# Point mutations in a nanobody designed against TdcF

The target was the bacterial reactive intermediate deaminase TdcF.

Target sequence: MKREVVRVEPISTWLERWKAPASVVTCAGNMVFVSGLPPFDPATGEIAAGASIERQSELVMEQLKLCLVTAGASLDSVMKCNVFCTSAKHFATFNAVYARYFPKDPPTRIFVCIPEWTGPFDVEIDCIAMV

Starting nanobody, numbered sequentially along the chain: QVQLQESGGGLVQPGGSLRLSCAASGLIDSIKSMSWYRQAPGKERELVATTAWNADATQYADSVKGRFTISRDNAKNTVSLQMNSLKPEDTAVYYCNLRARVRGEARAYWGQGTQVTVSS

Computed backbone of the complex, before any changes:
Amino acid sequence: MKREVVRVEPISTWLERWKAPASVVTCAGNMVFVSGLPPFDPATGEIAAGASIERQSELVMEQLKLCLVTAGASLDSVMKCNVFCTSAKHFATFNAVYARYFPKDPPTRIFVCIPEWTGPFDVEIDCIAMV
Amino acid sequence: QVQLQESGGGLVQPGGSLRLSCAASGLIDSIKSMSWYRQAPGKERELVATTAWNADATQYADSVKGRFTISRDNAKNTVSLQMNSLKPEDTAVYYCNLRARVRGEARAYWGQGTQVTVSS
């Protein structure tokens, strides 16, 4: 069983421009791993710095979905999500958006507030899925 | 050798419809997904729609939701894009993208592109 890197355009190109040393998606066997990604603005390819929490949440969830679909998986096959944010104040807003993508039988999850990170954004999510 | 054959582009009036098609041929172990991207003059290539090949999962760009529908025919290794309510902003070269396992390795393939022109 060989580890494969799956590029997901345009996100892979944007991540490279941001100079993050990470693959967007890796796969092995029936497992799919999706990187935590900043909320990129699809119109510009830039991090959506200063966007509302609702908008940043929508962007990271749409990116997650695109990565899964490109790898041949779906939101229904997600096993675990890790969610990181800049403040506990964002919990309710993020959950309202998140629930739109996992309306029934959501995957296991951790939601953690981090006091500092390097990017000019407030929400990040990664996941592990099956195919 | 794996090849993608795109068809269905053309000139259409605003509000009109077109259906794009892309057939993958050659020795392919398995398809992960097929997608449509587009590139207007002076702009970056952007995602239009994508479909997983063996899961019931699709994704659309916000600008085309409700107007475009991606579909697949697994028996013919073909993906299609039904484009309704076309706008001048949809004018672009549309590219098919294939993510597949070929000769035991993950590979990506791009079509040559097909022009869609929505003239006002």
């Amino acid at each position: 069983m060989k580890r494969e890197v799956v590029r997901v355009e345009p996100i892979s190109t944007w991540l490279e421009r941001w100079k993050a040393p990470a693959s967007v998606v890796t796969c092995a066997g029936n497992m799919v791993f999706v990187s935590g990604l900043p909320p990129f603005d699809p119109a510009t390819g830039e991090i959506a710095a200063g966007a509302s929490i609702e908008r940043q949440s929508e962007l990271v969830m749409e990116q997650l979905k695109l990565c899964l679909v490109t790898a041949g998986a779906s939101l229904d096959s997600v096993m675990k999500c890790n969610v990181f944010c800049t403040s506990a104040k964002h919990f309710a807003t993020f959950n309202a958006v998140y629930a739109r993508y996992f309306p029934k039988d959501p995957p296991t999850r951790i939601f953690v507030c981090i006091p500092e990170w390097t990017g000019p954004f407030d929400v990040e999510i990664d996941c592990i899925a099956m195919v | 050798q794996v090849q993608l054959q795109e068809s269905g582009g053309g000139l259409v009036q605003p509000g009109g419809s077109l259906r794009l098609s892309c057939a993958a041929s050659g020795l392919i172990d398995s398809i992960k997904s097929m997608s449509w991207y587009r590139q207007a003059p002076g702009k970056e290539r952007e995602l239009v729609a994508t479909t997983a090949w063996n899961a019931d999962a699709t994704q659309y760009a916000d600008s085309v939701k409700g107007r475009f529908t991606i579909s697949r025919d697994n028996a013919k290794n073909t993906v299609s894009l039904q484009m309704n309510s076309l706008k001048p902003e949809d004018t672009a070269v549309y590219y098919c993208n294939l993510r597949a396992r070929v000769r035991g390795e993950a590979r990506a393939y791009w079509g040559q592109g097909t022009q869609v022109t929505v003239s006002s």

All structures and effects on binding were computed, not measured, and reflect how a structure prediction model judged each interface.

## 1. A to G at position 57

Binder A57, in CDR2, rested against target S74. The model indicated that mutating it to G weakened the interface, so the starting design remained the parent. G57 only grazed target V69, A73 and S74, suggesting that the lost methyl group had supplied useful packing.

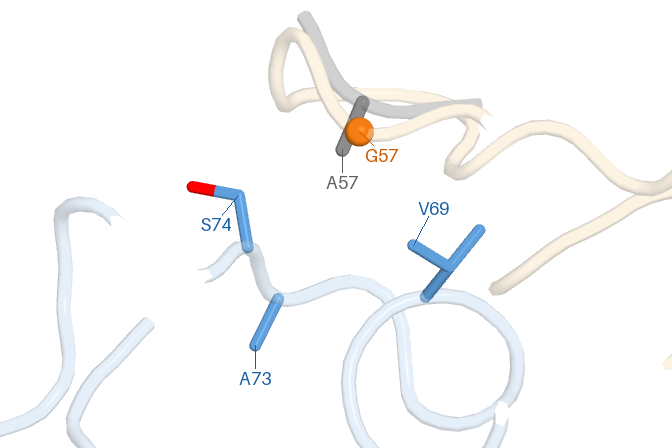
A (gray) to G (orange) at position 57, with target V69, A73 and S74 (blue). The close-ups each come from a single predicted structure, whose polar contacts are dashed; a bond that most other predictions lack is treated as absent in the text.

## 2. A to K at position 52

Binder A52, in CDR2, lay against target V69 and G72, where a helix gives way to a loop. If K was introduced, binding was predicted to weaken greatly, and the parent was kept. The mutant could not be placed reliably, perhaps because a long, charged side chain had no room there.

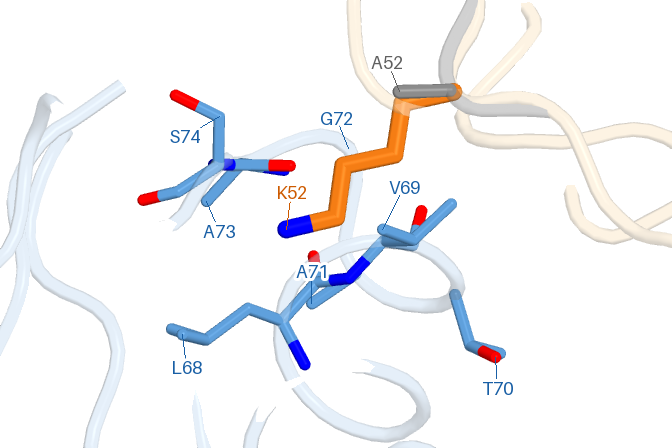
A to K at position 52, overlaid on the parent's pose, with target V69 and G72.

## 3. A to S at position 55

Binder A55, in CDR2, skimmed the target loop at G72, A73 and S74. Should S be adopted, the target was expected to be held far more weakly, so A stayed. S55 still brushed target A73 and S74, while binder A52 lost its packing against target V69. These small shifts did not readily explain so large an effect.

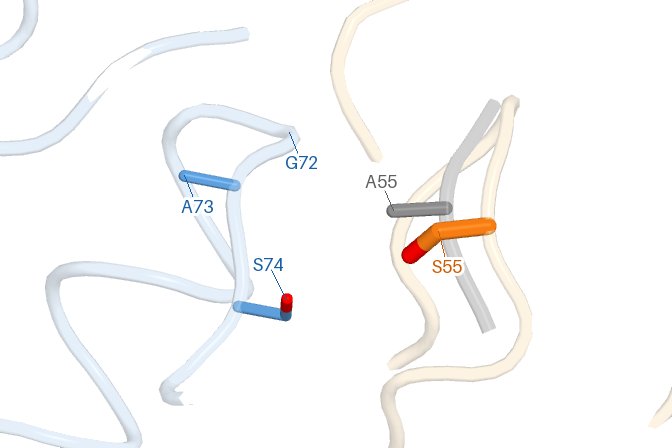
A to S at position 55, with target G72, A73 and S74.

## 4. T to H at position 50

Binder T50, in CDR2, sat on the target's helical L66 and V69. For the mutation to H, the computational call was much worse, and it was discarded. No dependable pose emerged; the larger polar ring probably fitted poorly against this hydrophobic patch.

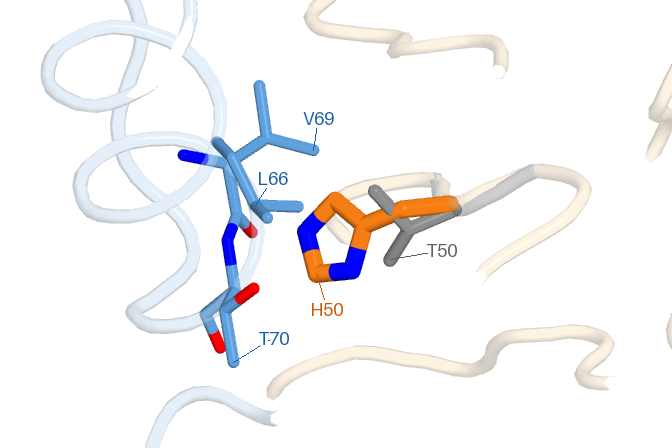
T to H at position 50, overlaid on the parent's pose, with target L66, V69 and T70.

## 5. R to Y at position 101

Binder R101, in CDR3, formed a salt bridge with E4 on a target strand. The mutant bearing Y was predicted to engage the target far less tightly than the parent, which was retained. Its placement was uncertain, plausibly because a neutral ring could not replace the charge pairing.

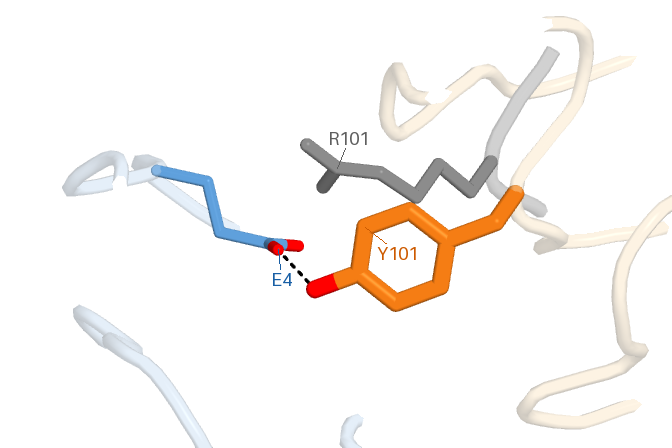
R to Y at position 101, with target E4.

## 6. Q to M at position 59

Binder Q59, in CDR2, hydrogen-bonded to the side chain and backbone of target E62 and leaned on target K65 and L66. According to the model, M strengthened the interface, and this mutant became the parent. M59 gave up the hydrogen bonds and nestled against the same residues. Its flexible, nonpolar chain probably suited the leucine and the aliphatic stems of the charged residues on this helix.

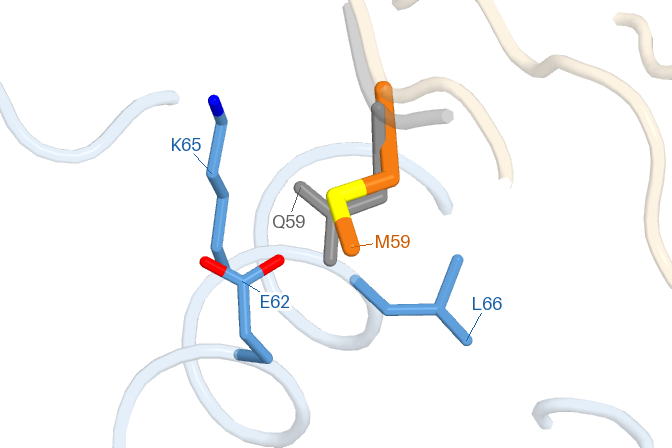
Q to M at position 59, with target E62, K65 and L66.

## 7. S to Y at position 33

Binder S33, in CDR1, touched target T70 and hydrogen-bonded to its backbone. If Y took its place, predicted binding fell sharply, so S was kept. The model found no convincing arrangement for the mutant. A bulky ring seemed unlikely to fit where a short hydroxyl side chain had reached the target backbone.

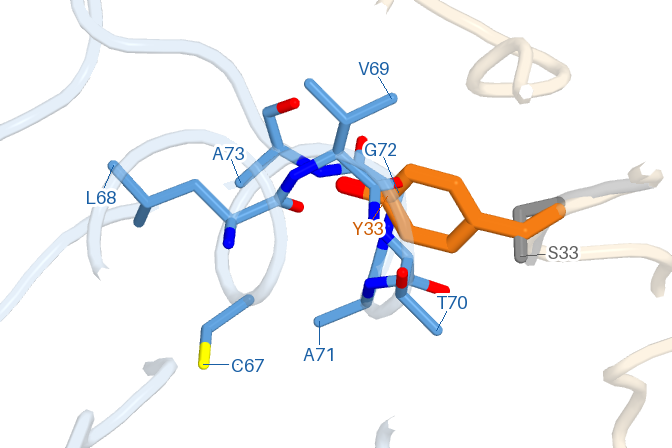
S to Y at position 33, overlaid on the parent's pose, with target T70 and its neighbours.

## 8. E to W at position 105

Binder E105, in CDR3, made a salt bridge with target K2. Were W adopted, the target was expected to be held more weakly, and the parent stood. W105 lay against K2, and the backbone of binder G104 gained a hydrogen bond to that lysine. Apparently these contacts did not repay the loss of the side chain's polar interaction.

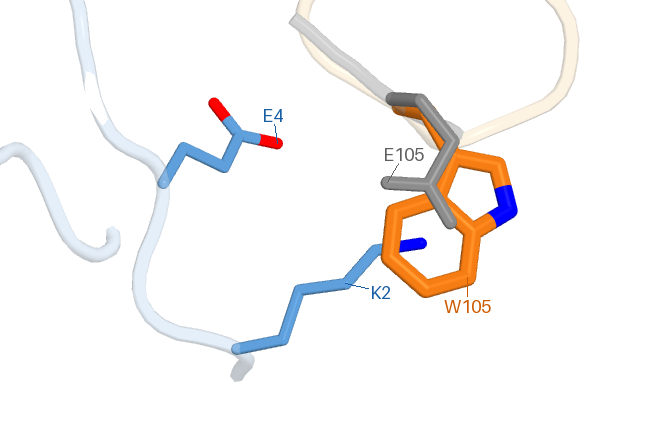
E to W at position 105, with target K2 and E4.

## 9. A to I at position 55

Binder A55 still made only glancing contact with target G72, A73 and S74. The computed verdict on I was no real difference, and it was not carried forward. I55 settled against target A73 and S74, which suggested that extra nonpolar contact there was worth little by itself.

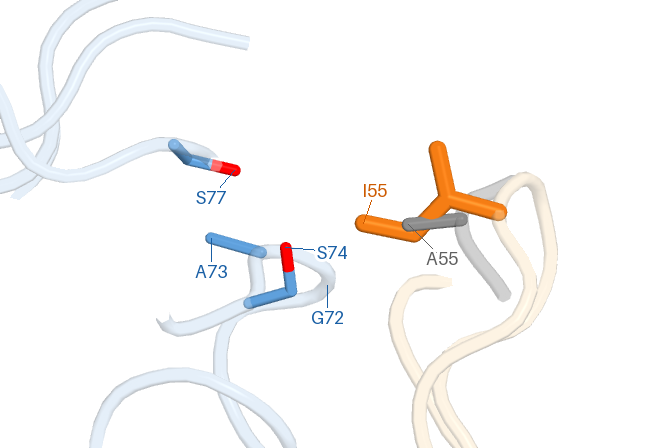
A to I at position 55, with target G72, A73, S74 and S77.

## 10. A to K at position 55

The same binder alanine, at the fringe of target G72 to S74, was next mutated to K. This mutant engaged the target more tightly than the parent in the prediction, and replaced it. K55 packed against target A73 and reached V131, the target's last residue. Its length probably helped, as might a charged tip that tolerates water.

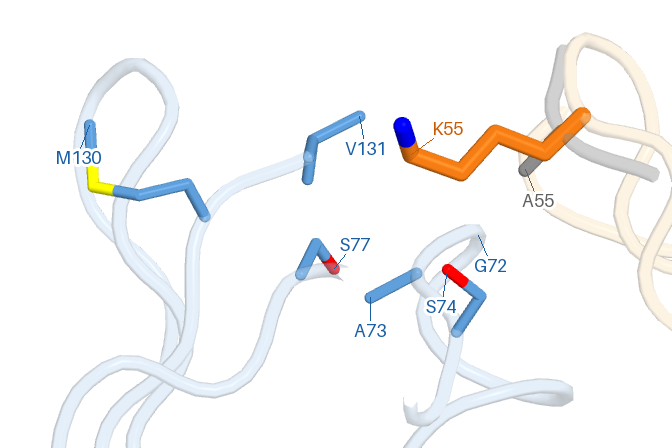
A to K at position 55, with target A73, S74 and V131.

## 11. K to P at position 55

Binder K55 now spanned target A73 and V131. The model reported that P severely weakened the interface, so K was retained. No trustworthy pose was obtained. Proline lacks lysine's reach and restricts the backbone, so it may have distorted CDR2.

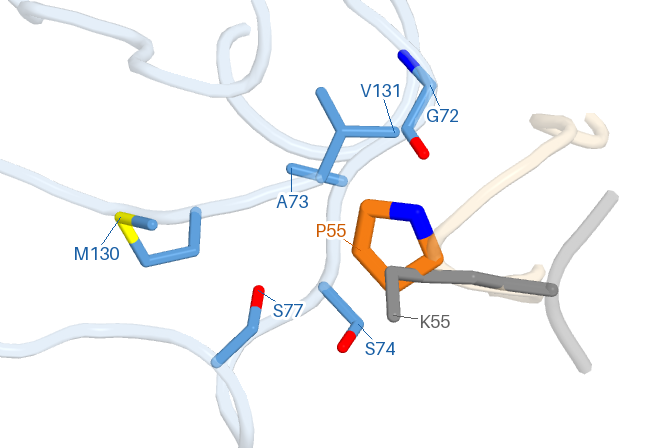
K to P at position 55, overlaid on the parent's pose, with target A73 and V131.

## 12. A to P at position 52

In this parent, binder A52 rested on target G72. If P was introduced, binding was expected to become much weaker, and the mutation was dropped. P52 contacted target V69 and G72, and binder R99 gained packing with target V6. However, binder K32 lost its salt bridge to target E4 and its contact with V6, while binder A57 left target S74. The rigid ring may have shifted the binder at the expense of other contacts.

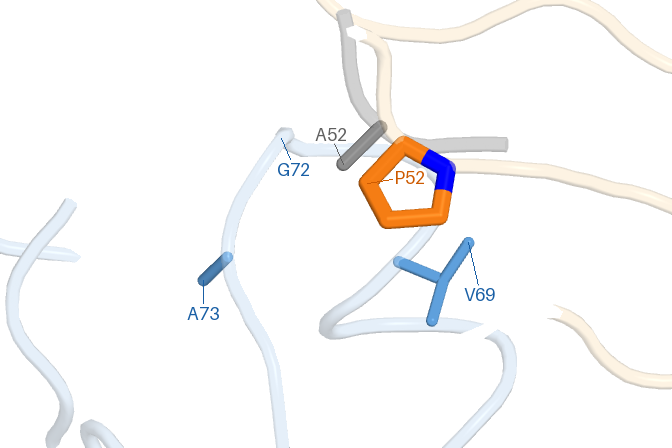
A to P at position 52, with target V69, G72 and A73.

## 13. K to Q at position 55

Binder K55 lay along target A73 and V131. Should Q replace it, the target was predicted to be held about equally tightly, so K stayed. Q55 kept the A73 contact and hydrogen-bonded to target S77 and to the side chain and backbone of S74. A close approach of like charges, binder D62 and target E62, also disappeared. These changes seemingly offset the loss of V131, making positive charge dispensable here.

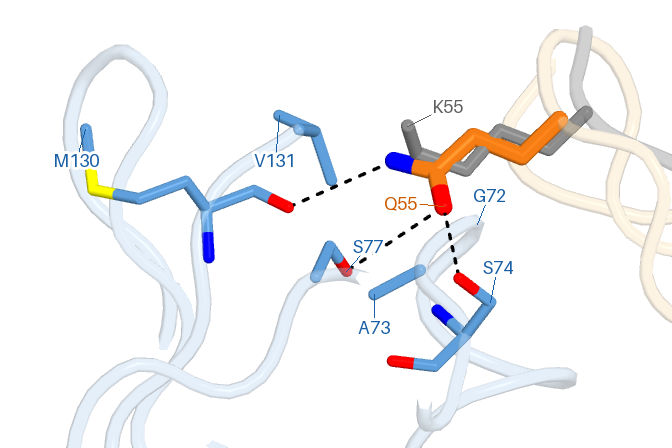
K to Q at position 55, with target A73, S74, S77 and V131.

## 14. R to N at position 99

Binder R99, in CDR3, lay against target R7 and hydrogen-bonded to its backbone. The computational call for N was better, and the mutant became the parent. N99 contacted target T70 instead, and binder framework residue W110 gained packing with target E9. A shorter, neutral side chain may have eased crowding or repulsion near the target arginine.

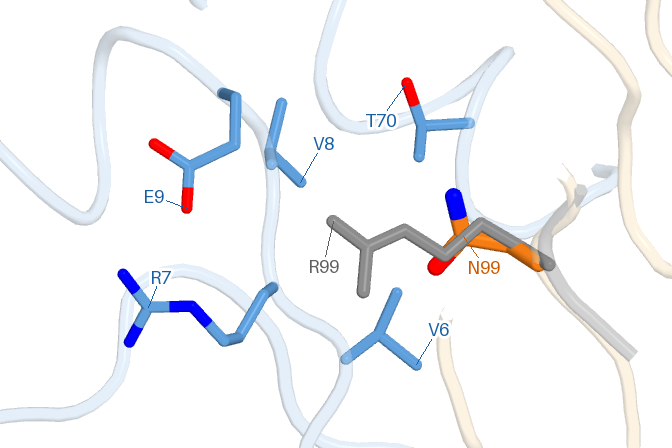
R to N at position 99, with target R7, E9 and T70.

## 15. E to Y at position 105

Binder E105 remained salt-bridged to target K2. The mutant bearing Y was modelled as engaging the target about as tightly as the parent, which was kept. Y105 both packed against K2 and hydrogen-bonded to it. Unlike tryptophan in an earlier parent, it preserved a polar link from this position, which probably compensated for the lost charge.

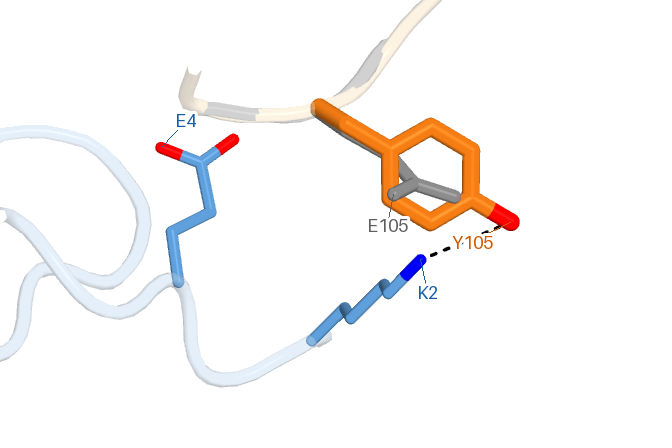
E to Y at position 105, with target K2 and E4.

## 16. A to F at position 52

Binder A52 sat close against target G72. The model judged that F greatly weakened the interface, and A was retained. The mutant had no well-defined pose. Together with the K and P mutants, this pointed to a space that admitted little more than a methyl group.

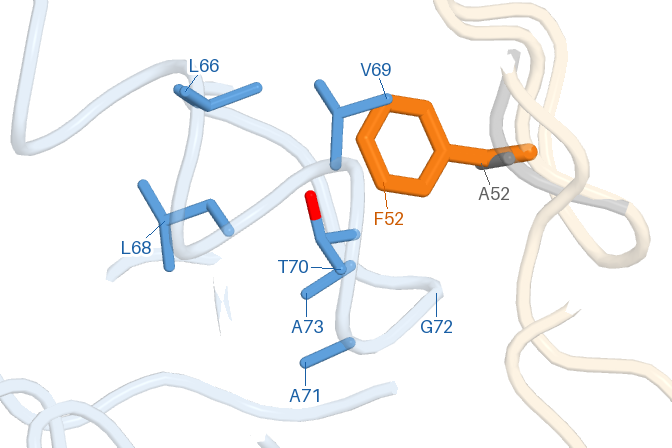
A to F at position 52, overlaid on the parent's pose, with target V69 and G72.

## 17. T to E at position 58

Binder T58, in CDR2, scarcely reached target K65. Were E adopted, the expected hold on the target was about the same, so the parent was unchanged. E58 likewise only brushed that lysine and formed no salt bridge, probably lying too peripherally for its charge to matter.

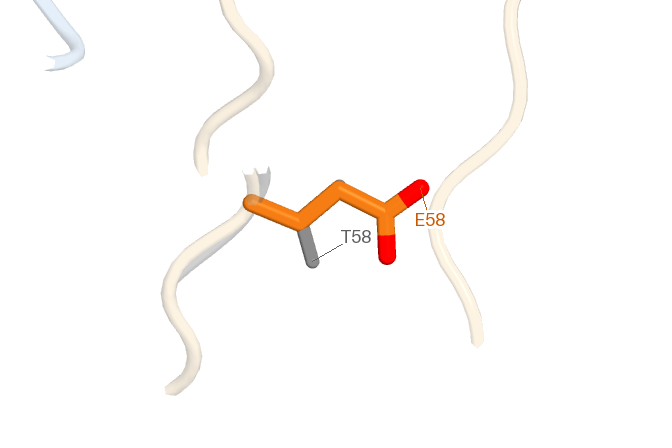
T to E at position 58, with no target residue near enough to be drawn.

## The final design and what the predictions favored

The best design carried Q to M at position 59, A to K at position 55 and R to N at position 99. Its interface was confidently modelled and predicted to be far better than that of the starting nanobody.

Final sequence: QVQLQESGGGLVQPGGSLRLSCAASGLIDSIKSMSWYRQAPGKERELVATTAWNKDATMYADSVKGRFTISRDNAKNTVSLQMNSLKPEDTAVYYCNLNARVRGEARAYWGQGTQVTVSS

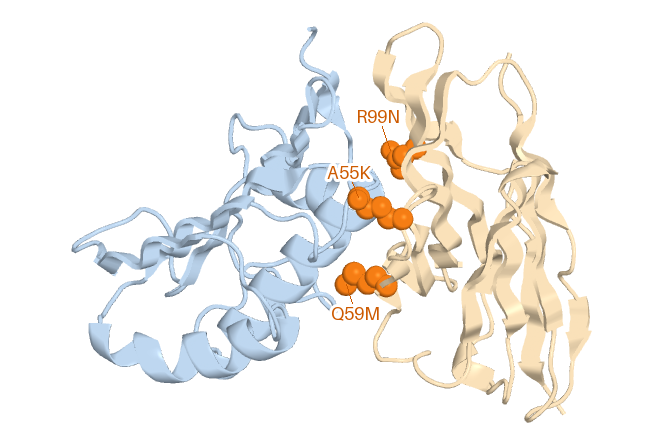
The final complex, with the target pale blue, the binder pale orange and the mutated side chains as orange spheres.

Along the target helix from E62 to A71, the predictions favored nonpolar packing by binder M59, alongside L47, and compact residues at S33, T50 and N99. Over the adjoining target loop, they favored alanine at binder positions 52 and 57, and a long side chain with a polar tip, K or Q, at position 55.

Near the target's N terminus, they favored complementary polar partners: binder R101 for target E4, and E or Y at position 105 for target K2. Binder K32 also paired with E4, while framework Y37 and W110 met target E9 and framework E44 paired with target R17; like L47, these were never varied.

The predictions argued against bulky residues at positions 33, 50 and 52, proline at 52 or 55, serine at 55, glycine at 57, and mutations that left position 101 or 105 without a polar link to its target partner.